# Swapping side chains on a nanobody against a DUF1508 protein

The surface this nanobody covered was one face of a helix, together with the loops at either end, on a DUF1508 domain-containing protein from the Rhizobium/Agrobacterium group. It mixed acidic side chains with hydrophobic ones and included a lysine.

Target: MSSLSGYETHEGLSVRVEIFQIAGTDHWWLEVIDTNGRLTRWDAPFASEKDAYLEFCATVVIEGMREFTQ

Starting nanobody: QVQLQESGGGLVQAGGSLRLSCAASGNIGGDNLMGWYRQAPGKERELVASITNSGVIRYADSVKGRFTISRDNAKNTVYLQMNSLKPEDTAVYYCAAIAIDDLDDDSLALLFSDYWGQGTQVTVSS

This is the structural model for those sequences.
Amino acid sequence: MSSLSGYETHEGLSVRVEIFQIAGTDHWWLEVIDTNGRLTRWDAPFASEKDAYLEFCATVVIEGMREFTQ
Amino acid sequence: QVQLQESGGGLVQAGGSLRLSCAASGNIGGDNLMGWYRQAPGKERELVASITNSGVIRYADSVKGRFTISRDNAKNTVYLQMNSLKPEDTAVYYCAAIAIDDLDDDSLALLFSDYWGQGTQVTVSS
């Protein structure tokens, strides 16, 4: 589990960001879980934990936090 | 601060090509993502392509196989080669950069900054 994992609050909405690596690989995965347990999962891994976090940030900036809660 | 300047837009016939460039003036800093987003009249802004400074690339499904994003980290410049253009590609194309701050990894929030260009018009005639 990456140290970049954690709760993120933006636009008055909160989600849990999970960034993790499967042992023995250099692939990182990104999942976002809203307060109701709704899961958003990216279908492809990232080369680094910061790349995964950048994707979360880009989604917030472009599409908004509501992308995760609908 | 950081300013993004797009170039390369214009009018082109369907099936033609254009190459967009976006140069950042100033230091983006840290790990960052640069990319292209577009907005057609009456539509929401959408991703076209993005690339991180480590080389991770994403494309919208509608442009896969036709558009190629690349990046020169030394120049803080991102490029979009647009081939096989269609009238549906007509939009204002915006360059954007998103950078994360490494200073606050003990909190429930990380700091990031987003930067946007002014946009460049791409018009594809049939």
């Amino acid at each position: 589990m990456s140290s970049l994992s954690g709760y993120e609050t933006h636009e008055g909405l909160s989600v849990r960001v999970e960034i993790f690596q499967i042992a023995g690989t250099d692939h990182w995965w990104l999942e976002v879980i809203d307060t109701n347990g709704r899961l958003t999962r990216w279908d492809a891994p990232f080369a680094s934990e910061k790349d995964a976090y950048l994707e979360f940030c880009a989604t917030v900036v472009i599409e908004g936090m509501r992308e995760f809660t609908q | 601060q950081v300013q993004l300047q797009e170039s390369g837009g214009g009018l082109v016939q369907a099936g033609g090509s254009l190459r967009l460039s976006c140069a950042a003036s100033g230091n983006i800093g840290g790990d960052n993502l640069m990319g292209w987003y577009r907005q057609a009249p009456g539509k929401e802004r959408e991703l076209v392509a993005s690339i991180t400074n480590s080389g991770v690339i994403r494309y919208a499904d509608s442009v896969k196989g036709r558009f190629t994003i690349s990046r020169d980290n030394a120049k803080n410049t991102v490029y979009l080669q647009m081939n096989s253009l269609k009238p549906e590609d007509t939009a204002v194309y915006y360059c954007a950069a998103i950078a994360i701050d490494d200073l606050d990894d003990d909190s429930l929030a990380l700091l990031f900054s987003d930067y946007w260009g002014q946009g460049t018009q791409v018009t594809v005639s049939s």

All structures here were computed, so every effect on binding is a prediction rather than a measurement. Residues are numbered sequentially along each chain, not by an antibody scheme. Each step changed the baseline, the best design up to that point. The first baseline was the starting nanobody, which had no reliable placement on the target.

## Step 1: S50R

Putting arginine at CDR2 position 50 left predicted affinity about the same. The nanobody's placement was uncertain with either residue, so there were no contacts to interpret, and Ser50 stayed.

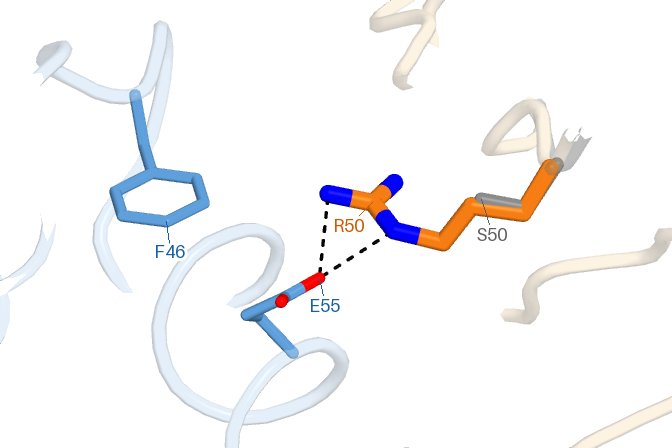
S50R near target Phe46 and Glu55, with the old side chain in gray, the new one in orange and target residues in blue. Each close-up shows one of several predicted models, with close polar atoms joined by dashes; the text follows the consensus of the predictions, so the two can differ.

## Step 2: D102N + D114E

These two CDR3 swaps made no real difference to predicted binding. The longer Glu114 rested against target Val61, while Asn102 found no lasting partner. Neither was kept.

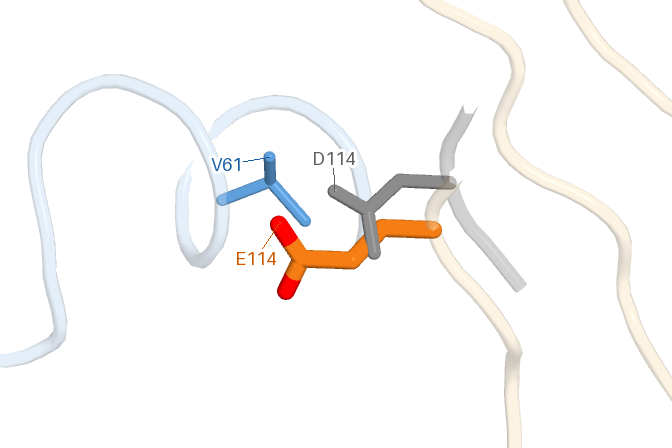
D114E beside target Val61.

## Step 3: L110K

With lysine replacing leucine in CDR3, predicted affinity held level. A positive charge might suit an acidic target, but Lys110 formed no consistent contact, and the baseline stood.

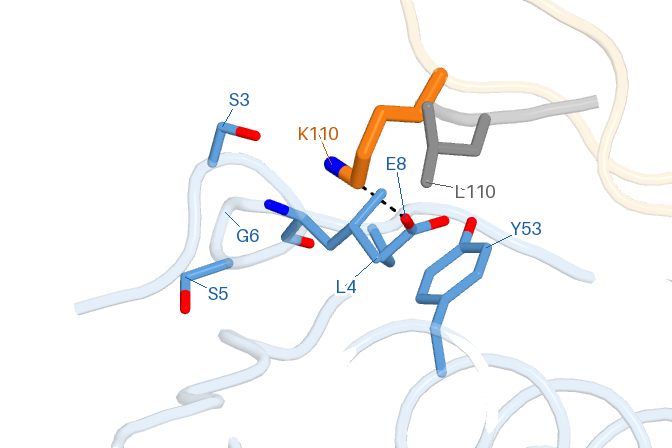
L110K with target Ser3, Leu4, Ser5, Gly6, Glu8 and Tyr53.

## Step 4: D114N

Neutralizing CDR3's Asp114 left predicted binding essentially unchanged. The nanobody still lacked a dependable position on the target, and the swap was dropped.

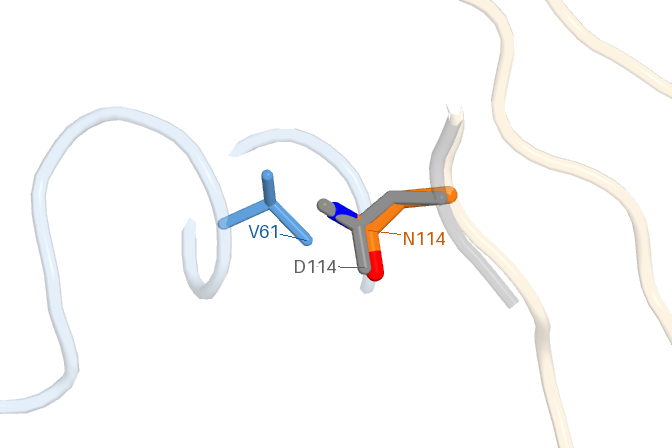
D114N next to target Val61.

## Step 5: V56S

Serine in place of valine in CDR2 raised predicted affinity. The nanobody now settled onto the target, with Ser56 hydrogen-bonding to the backbone of target Ala47 and lying against target Asp51, to which it also hydrogen-bonded.

Valine has no hydroxyl to offer such partners, so a small polar side chain probably suited this spot where loop meets helix. V56S entered the baseline.

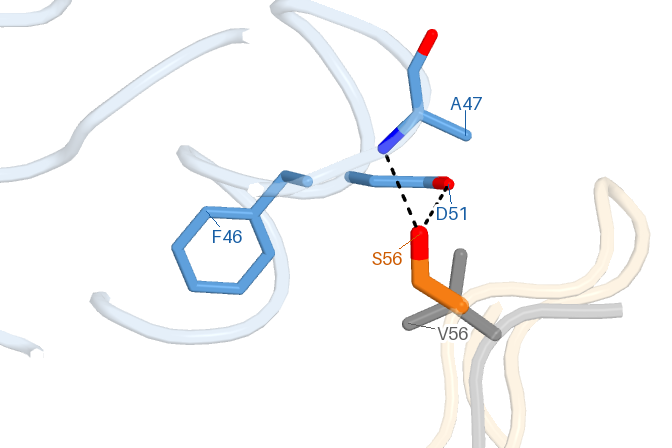
V56S among target Phe46, Ala47 and Asp51.

## Step 6: S50R + I98M

Predicted affinity rose again with this CDR2 and CDR3 pair. Ser50 had only grazed target Glu55. Arg50 formed salt bridges with the target's Glu55 and Glu63, hydrogen-bonded to its Thr59 and lay against its Ala58. Met98 covered the same target residues as isoleucine had: Cys57, Ala58 and Val61.

Elsewhere, binder Ser56 gained contact with target Phe46, and binder Ser54 lost a hydrogen bond to target Asp51. Target Asp43 acquired a salt bridge with framework Lys64, along with a like-charged neighbor in framework Asp61.

Arginine's reach and charge looked well matched to the glutamates, perhaps useful only once Ser56 had settled the pose. The swaps came together, however, so neither could claim the gain alone. Both were carried forward.

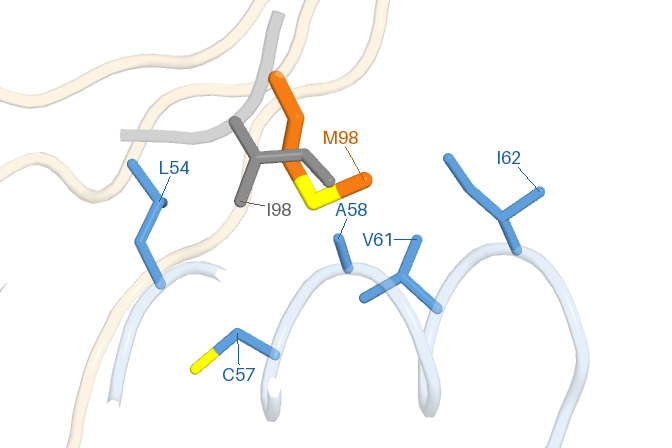
I98M with target Leu54, Cys57, Ala58, Val61 and Ile62.

## Step 7: D31N + N32I

Predicted binding was weaker after these CDR1 swaps. Asp31 had formed a salt bridge with target Lys50, and Asn32 had brushed target Leu54. Neither replacement held a contact. The lost charge pair was a plausible cause, though the isoleucine may have contributed, and both swaps were discarded.

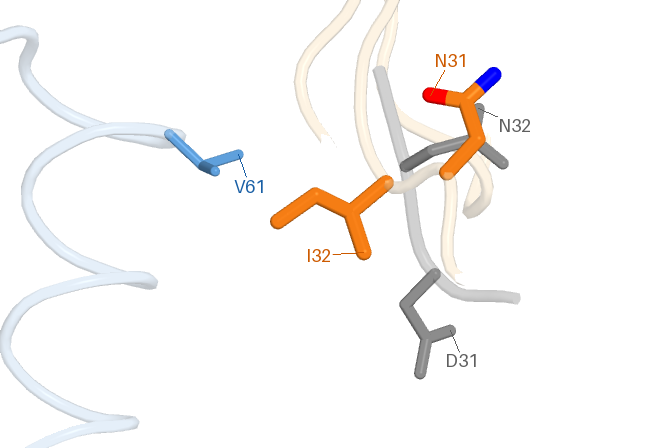
D31N + N32I with target Val61, the old binder overlaid on the new pose.

## Step 8: L103N

Changing this CDR3 leucine to asparagine had little effect on predicted affinity. Leu103 had touched the target's Leu4, Lys50 and Tyr53. Asn103 gave up those contacts, and binder Leu110 also left target Tyr53. That patch apparently contributed little, but with nothing gained, Leu103 remained.

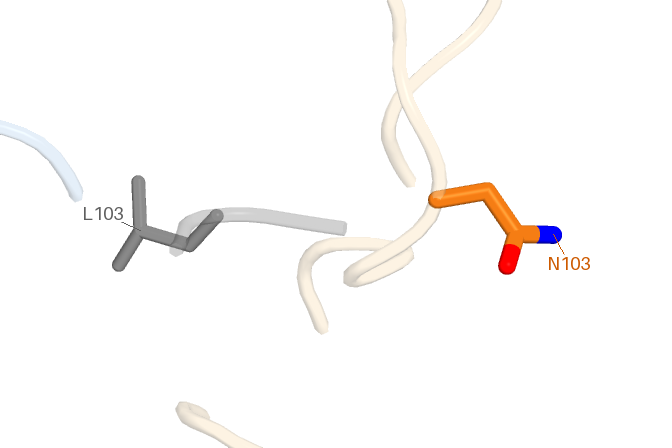
L103N, with the old binder overlaid on the new pose and no target residue near enough to draw.

## Step 9: L33E

Glutamate at CDR1 position 33 lowered predicted affinity. Leucine had nestled against target Leu54 and Ala58. Glutamate kept only the Leu54 contact and brought its negative charge close to target Glu55, while binder Met98 traded target Val61 for Leu54.

A carboxylate on a hydrophobic patch, beside another acid, likely suffered both from shedding water and from repulsion. The baseline kept leucine.

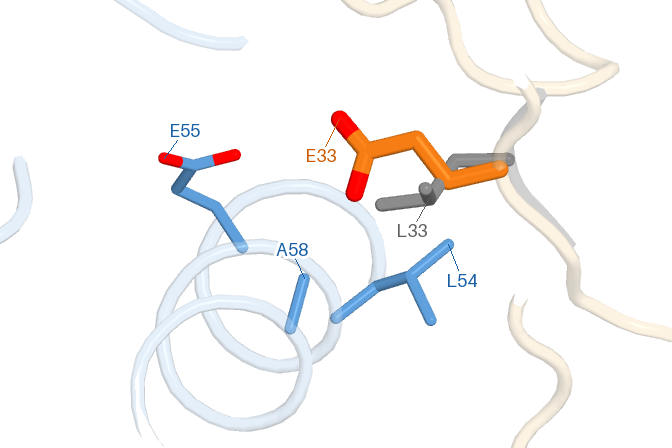
L33E facing target Leu54, Glu55 and Ala58.

## Step 10: R50S + F112Y

Predicted affinity fell sharply when the CDR2 arginine reverted to serine and CDR3's Phe112 became tyrosine. The nanobody could no longer be placed reliably.

Serine could not reproduce arginine's salt bridges to target Glu55 and Glu63. Tyrosine, meanwhile, added a hydroxyl to a ring that had sat on target Cys57 and Val61. Either change could have hurt, and neither was retained.

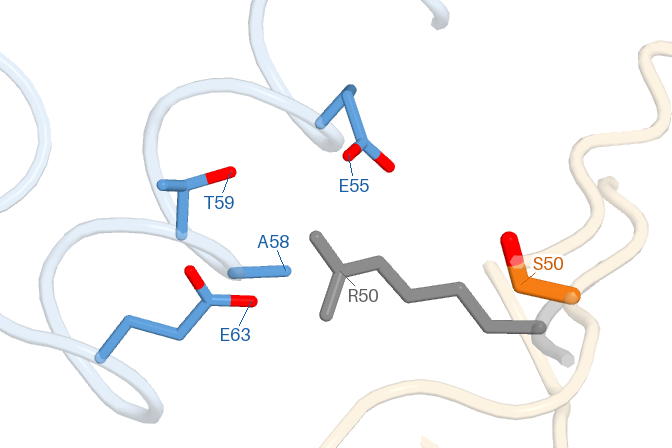
R50S with target Glu55, Ala58, Thr59 and Glu63.

## Step 11: N32I + S54K

This CDR1 and CDR2 pair made predicted binding much weaker, and the pose became uncertain. Asn32 had only skimmed target Leu54, and Ser54 had done likewise with target Ala47 and Asp51, so lost contacts explained little.

Lysine may have been too long for the space, despite the nearby acid. N32I had also featured in the decline at step 7, however, so the blame could not be assigned. Both were rejected.

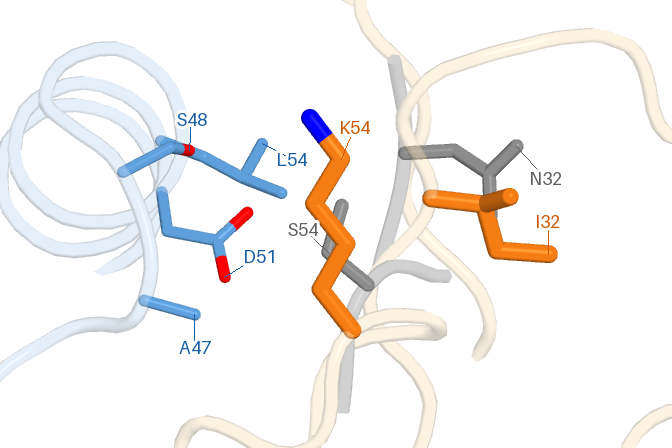
S54K and N32I with target Ala47, Ser48, Asp51 and Leu54.

## Step 12: L33I + R50V

Predicted affinity dropped steeply with these swaps in CDR1 and CDR2, and again no dependable pose remained. Valine offered no charge for target Glu55 and Glu63, while isoleucine reshaped the side chain that had covered target Leu54 and Ala58.

Both removals of Arg50 had now cost the pose, which suggested an anchoring role, although each came with a second swap. The baseline was unchanged.

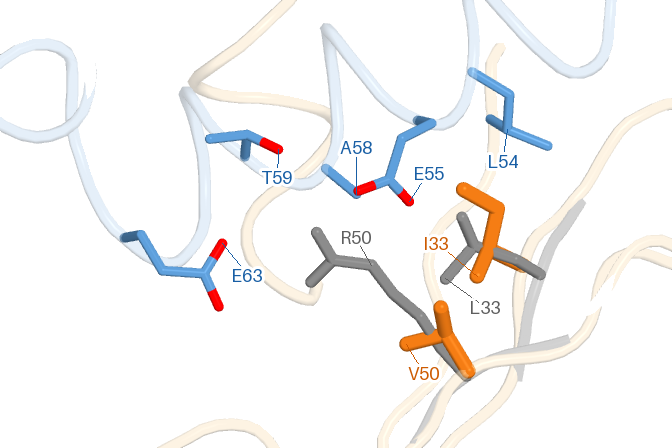
R50V and L33I with target Leu54, Glu55, Ala58, Thr59 and Glu63, the variant overlaid on the earlier design's pose.

## Step 13: A109P

Proline at CDR3 position 109 gave higher predicted affinity. Neither alanine nor proline touched the target consistently, but binder Thr52 and Met98 both gained contact with target Leu54.

Proline restricts the backbone, so it may have steadied the loop in a useful shape, an explanation the contacts could not confirm. A109P joined the baseline.

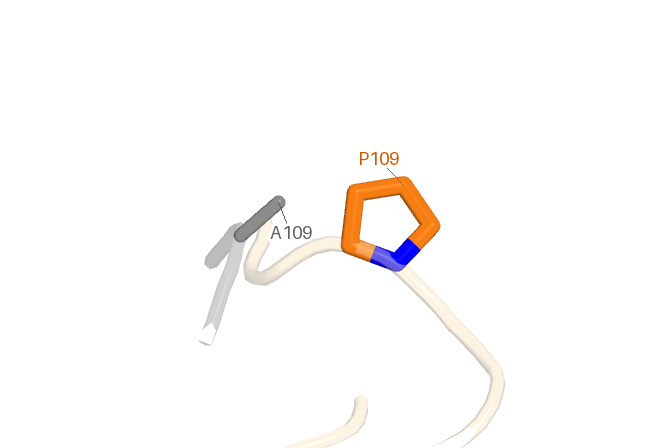
A109P, with the old binder overlaid on the new pose and no target residue within drawing range.

## Step 14: S56E + D114L

Predicted affinity was lower for this CDR2 and CDR3 combination. Glu56 preserved the hydrogen bond to the target's Ala47 backbone, but where serine had hydrogen-bonded to target Asp51, acid now faced acid.

Leu114 settled against target Val61 and Ile62, whereas aspartate had hardly reached Val61, and binder Ser54 regained its hydrogen bond to target Asp51. Repulsion at position 56 may have outweighed those additions. Neither swap was adopted.

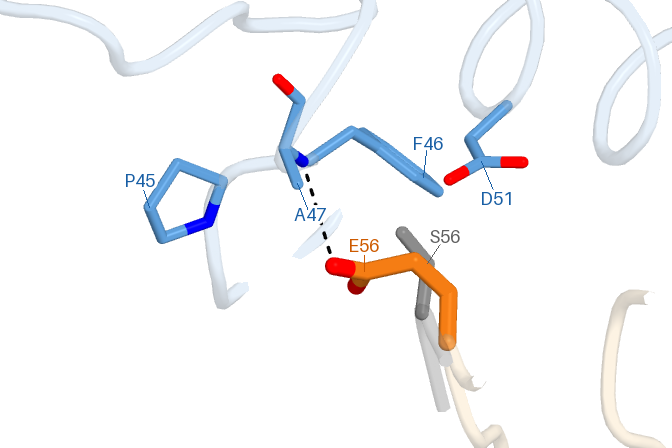
S56E with target Pro45, Phe46, Ala47 and Asp51.

## Step 15: N32S + S56V

Serine at CDR1 position 32, with valine restored at CDR2 position 56, weakened predicted binding. Ser32 grazed target Leu54 much as asparagine had. Val56 still touched target Phe46 but lost the hydrogen bonds to target Ala47 and Asp51.

Binder Thr52 also let go of target Asp51, and binder Leu33 of target Ala58, while binder Ile100 gained target Tyr53. Read alongside step 5, this pointed to the Ser56 hydroxyl as the likelier loss. The pair was set aside.

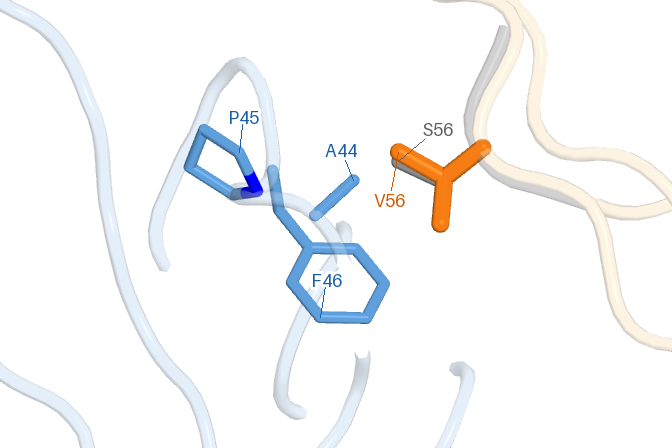
S56V near target Ala44, Pro45 and Phe46, the old binder overlaid on the new pose.

## Step 16: S54Y

Tyrosine at CDR2 position 54 reduced predicted affinity. Serine had just reached target Asp51, whereas the ring spread over the target's Lys50, Asp51 and Leu54. However, binder Ser56 lost contact with target Phe46, and framework Glu44 lost a salt bridge to target Arg66.

The bulky ring may have nudged the nanobody out of position, gaining local contact at the expense of the overall fit. It was not kept.

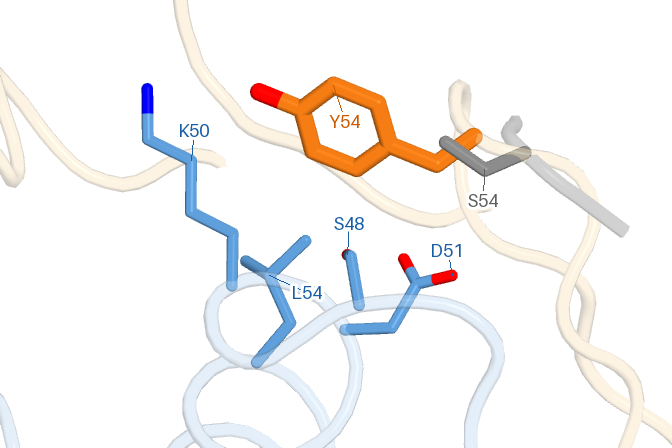
S54Y with target Ser48, Lys50, Asp51 and Leu54.

## Step 17: D31E + D104Y

Predicted binding weakened with these CDR1 and CDR3 swaps. Glu31 still touched target Lys50, but it lost aspartate's salt bridge and came close to the like charge of target Asp51. Binder position 104 had no regular partner before or after.

The longer acid may have overshot the lysine, though an indirect effect of Tyr104 remained possible. Both aspartates stayed.

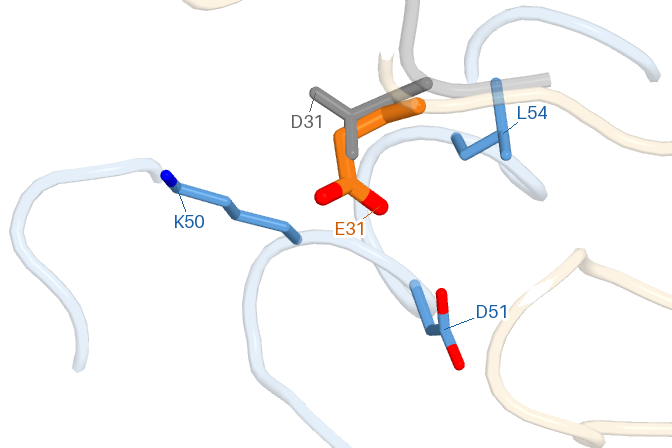
D31E beside target Lys50, Asp51 and Leu54.

## Step 18: S54G + R58T

Predicted affinity rose when these two CDR2 side chains were made smaller. Gly54, like serine, made only glancing contact, here with target Ala47 and Asp51. Arg58 had leaned on target Trp42 and formed a salt bridge with target Glu55. Thr58 instead sat against that glutamate and hydrogen-bonded to it. Binder Met98 lost its contact with target Leu54.

The contacts did not readily explain the gain. Less bulk may have let CDR2 sit more comfortably, with binder Arg50 still balancing the glutamate's charge. The two swaps entered the baseline together.

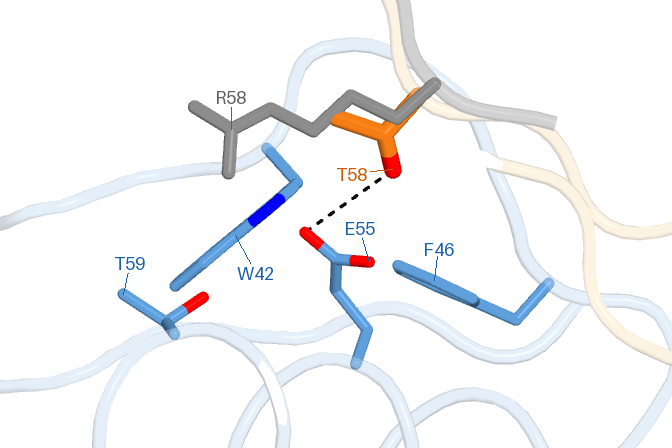
R58T with target Trp42, Phe46, Glu55 and Thr59.

## Step 19: D114A

Trimming CDR3's Asp114 to alanine left predicted affinity roughly where it was. Neither residue engaged the target consistently, which fitted the indifference to glutamate and asparagine there earlier. Asp114 remained.

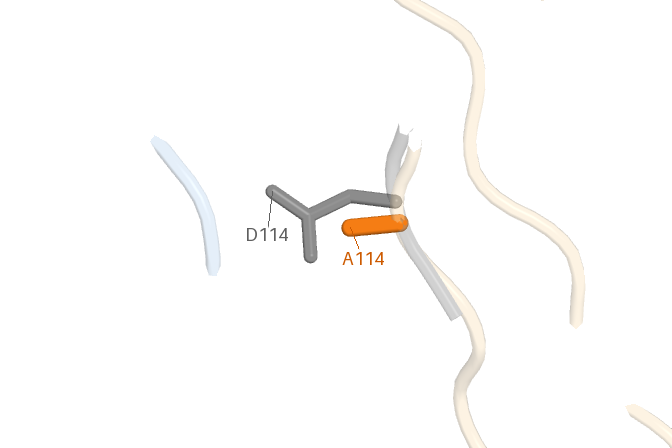
D114A, with no target residue close enough to draw.

## The final design

The best design was the baseline from step 18, carrying S50R + S54G + V56S + R58T + I98M + A109P. Its predicted binding was much stronger than the starting nanobody's, although confidence in the modeled interface was only moderate.

Final nanobody: QVQLQESGGGLVQAGGSLRLSCAASGNIGGDNLMGWYRQAPGKERELVARITNGGSITYADSVKGRFTISRDNAKNTVYLQMNSLKPEDTAVYYCAAMAIDDLDDDSLPLLFSDYWGQGTQVTVSS

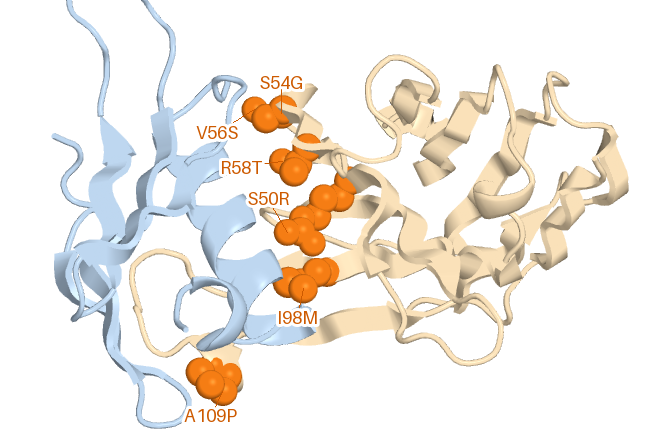
The final complex, with the target in pale blue, the binder in pale orange and side chains that differ from the start as orange spheres.

## What this target wants from a binder

The predictions favored polar side chains matched closely to the target's charges. Binder position 56 did best with a small hydroxyl for the target's Ala47 backbone and Asp51, joined at Asp51 by binder Thr52. Position 50 favored arginine, long enough to reach target Glu55 and Glu63, with binder Thr58 and framework Tyr37 adding hydrogen bonds to those acids. Position 31 appeared to prefer a short acid facing target Lys50.

The hydrophobic stretch of the target helix, Leu54, Cys57, Ala58, Val61 and Ile62, was covered by nonpolar binder residues: Leu33, Met98, Ile100, Phe112 and framework Trp116. Away from direct contact, proline was favored at binder position 109, while Leu103 and Asp114 seemed to matter little.

The predictions argued against acids at binder positions 33 and 56, where they met target Glu55 and Asp51, against bulk at binder position 54, and against giving up Arg50. Several of these preferences rested on paired swaps and were correspondingly less certain. Overall, the models favored well-placed hydrogen bonds and complementary charges around a hydrophobic center over simply touching more of the target.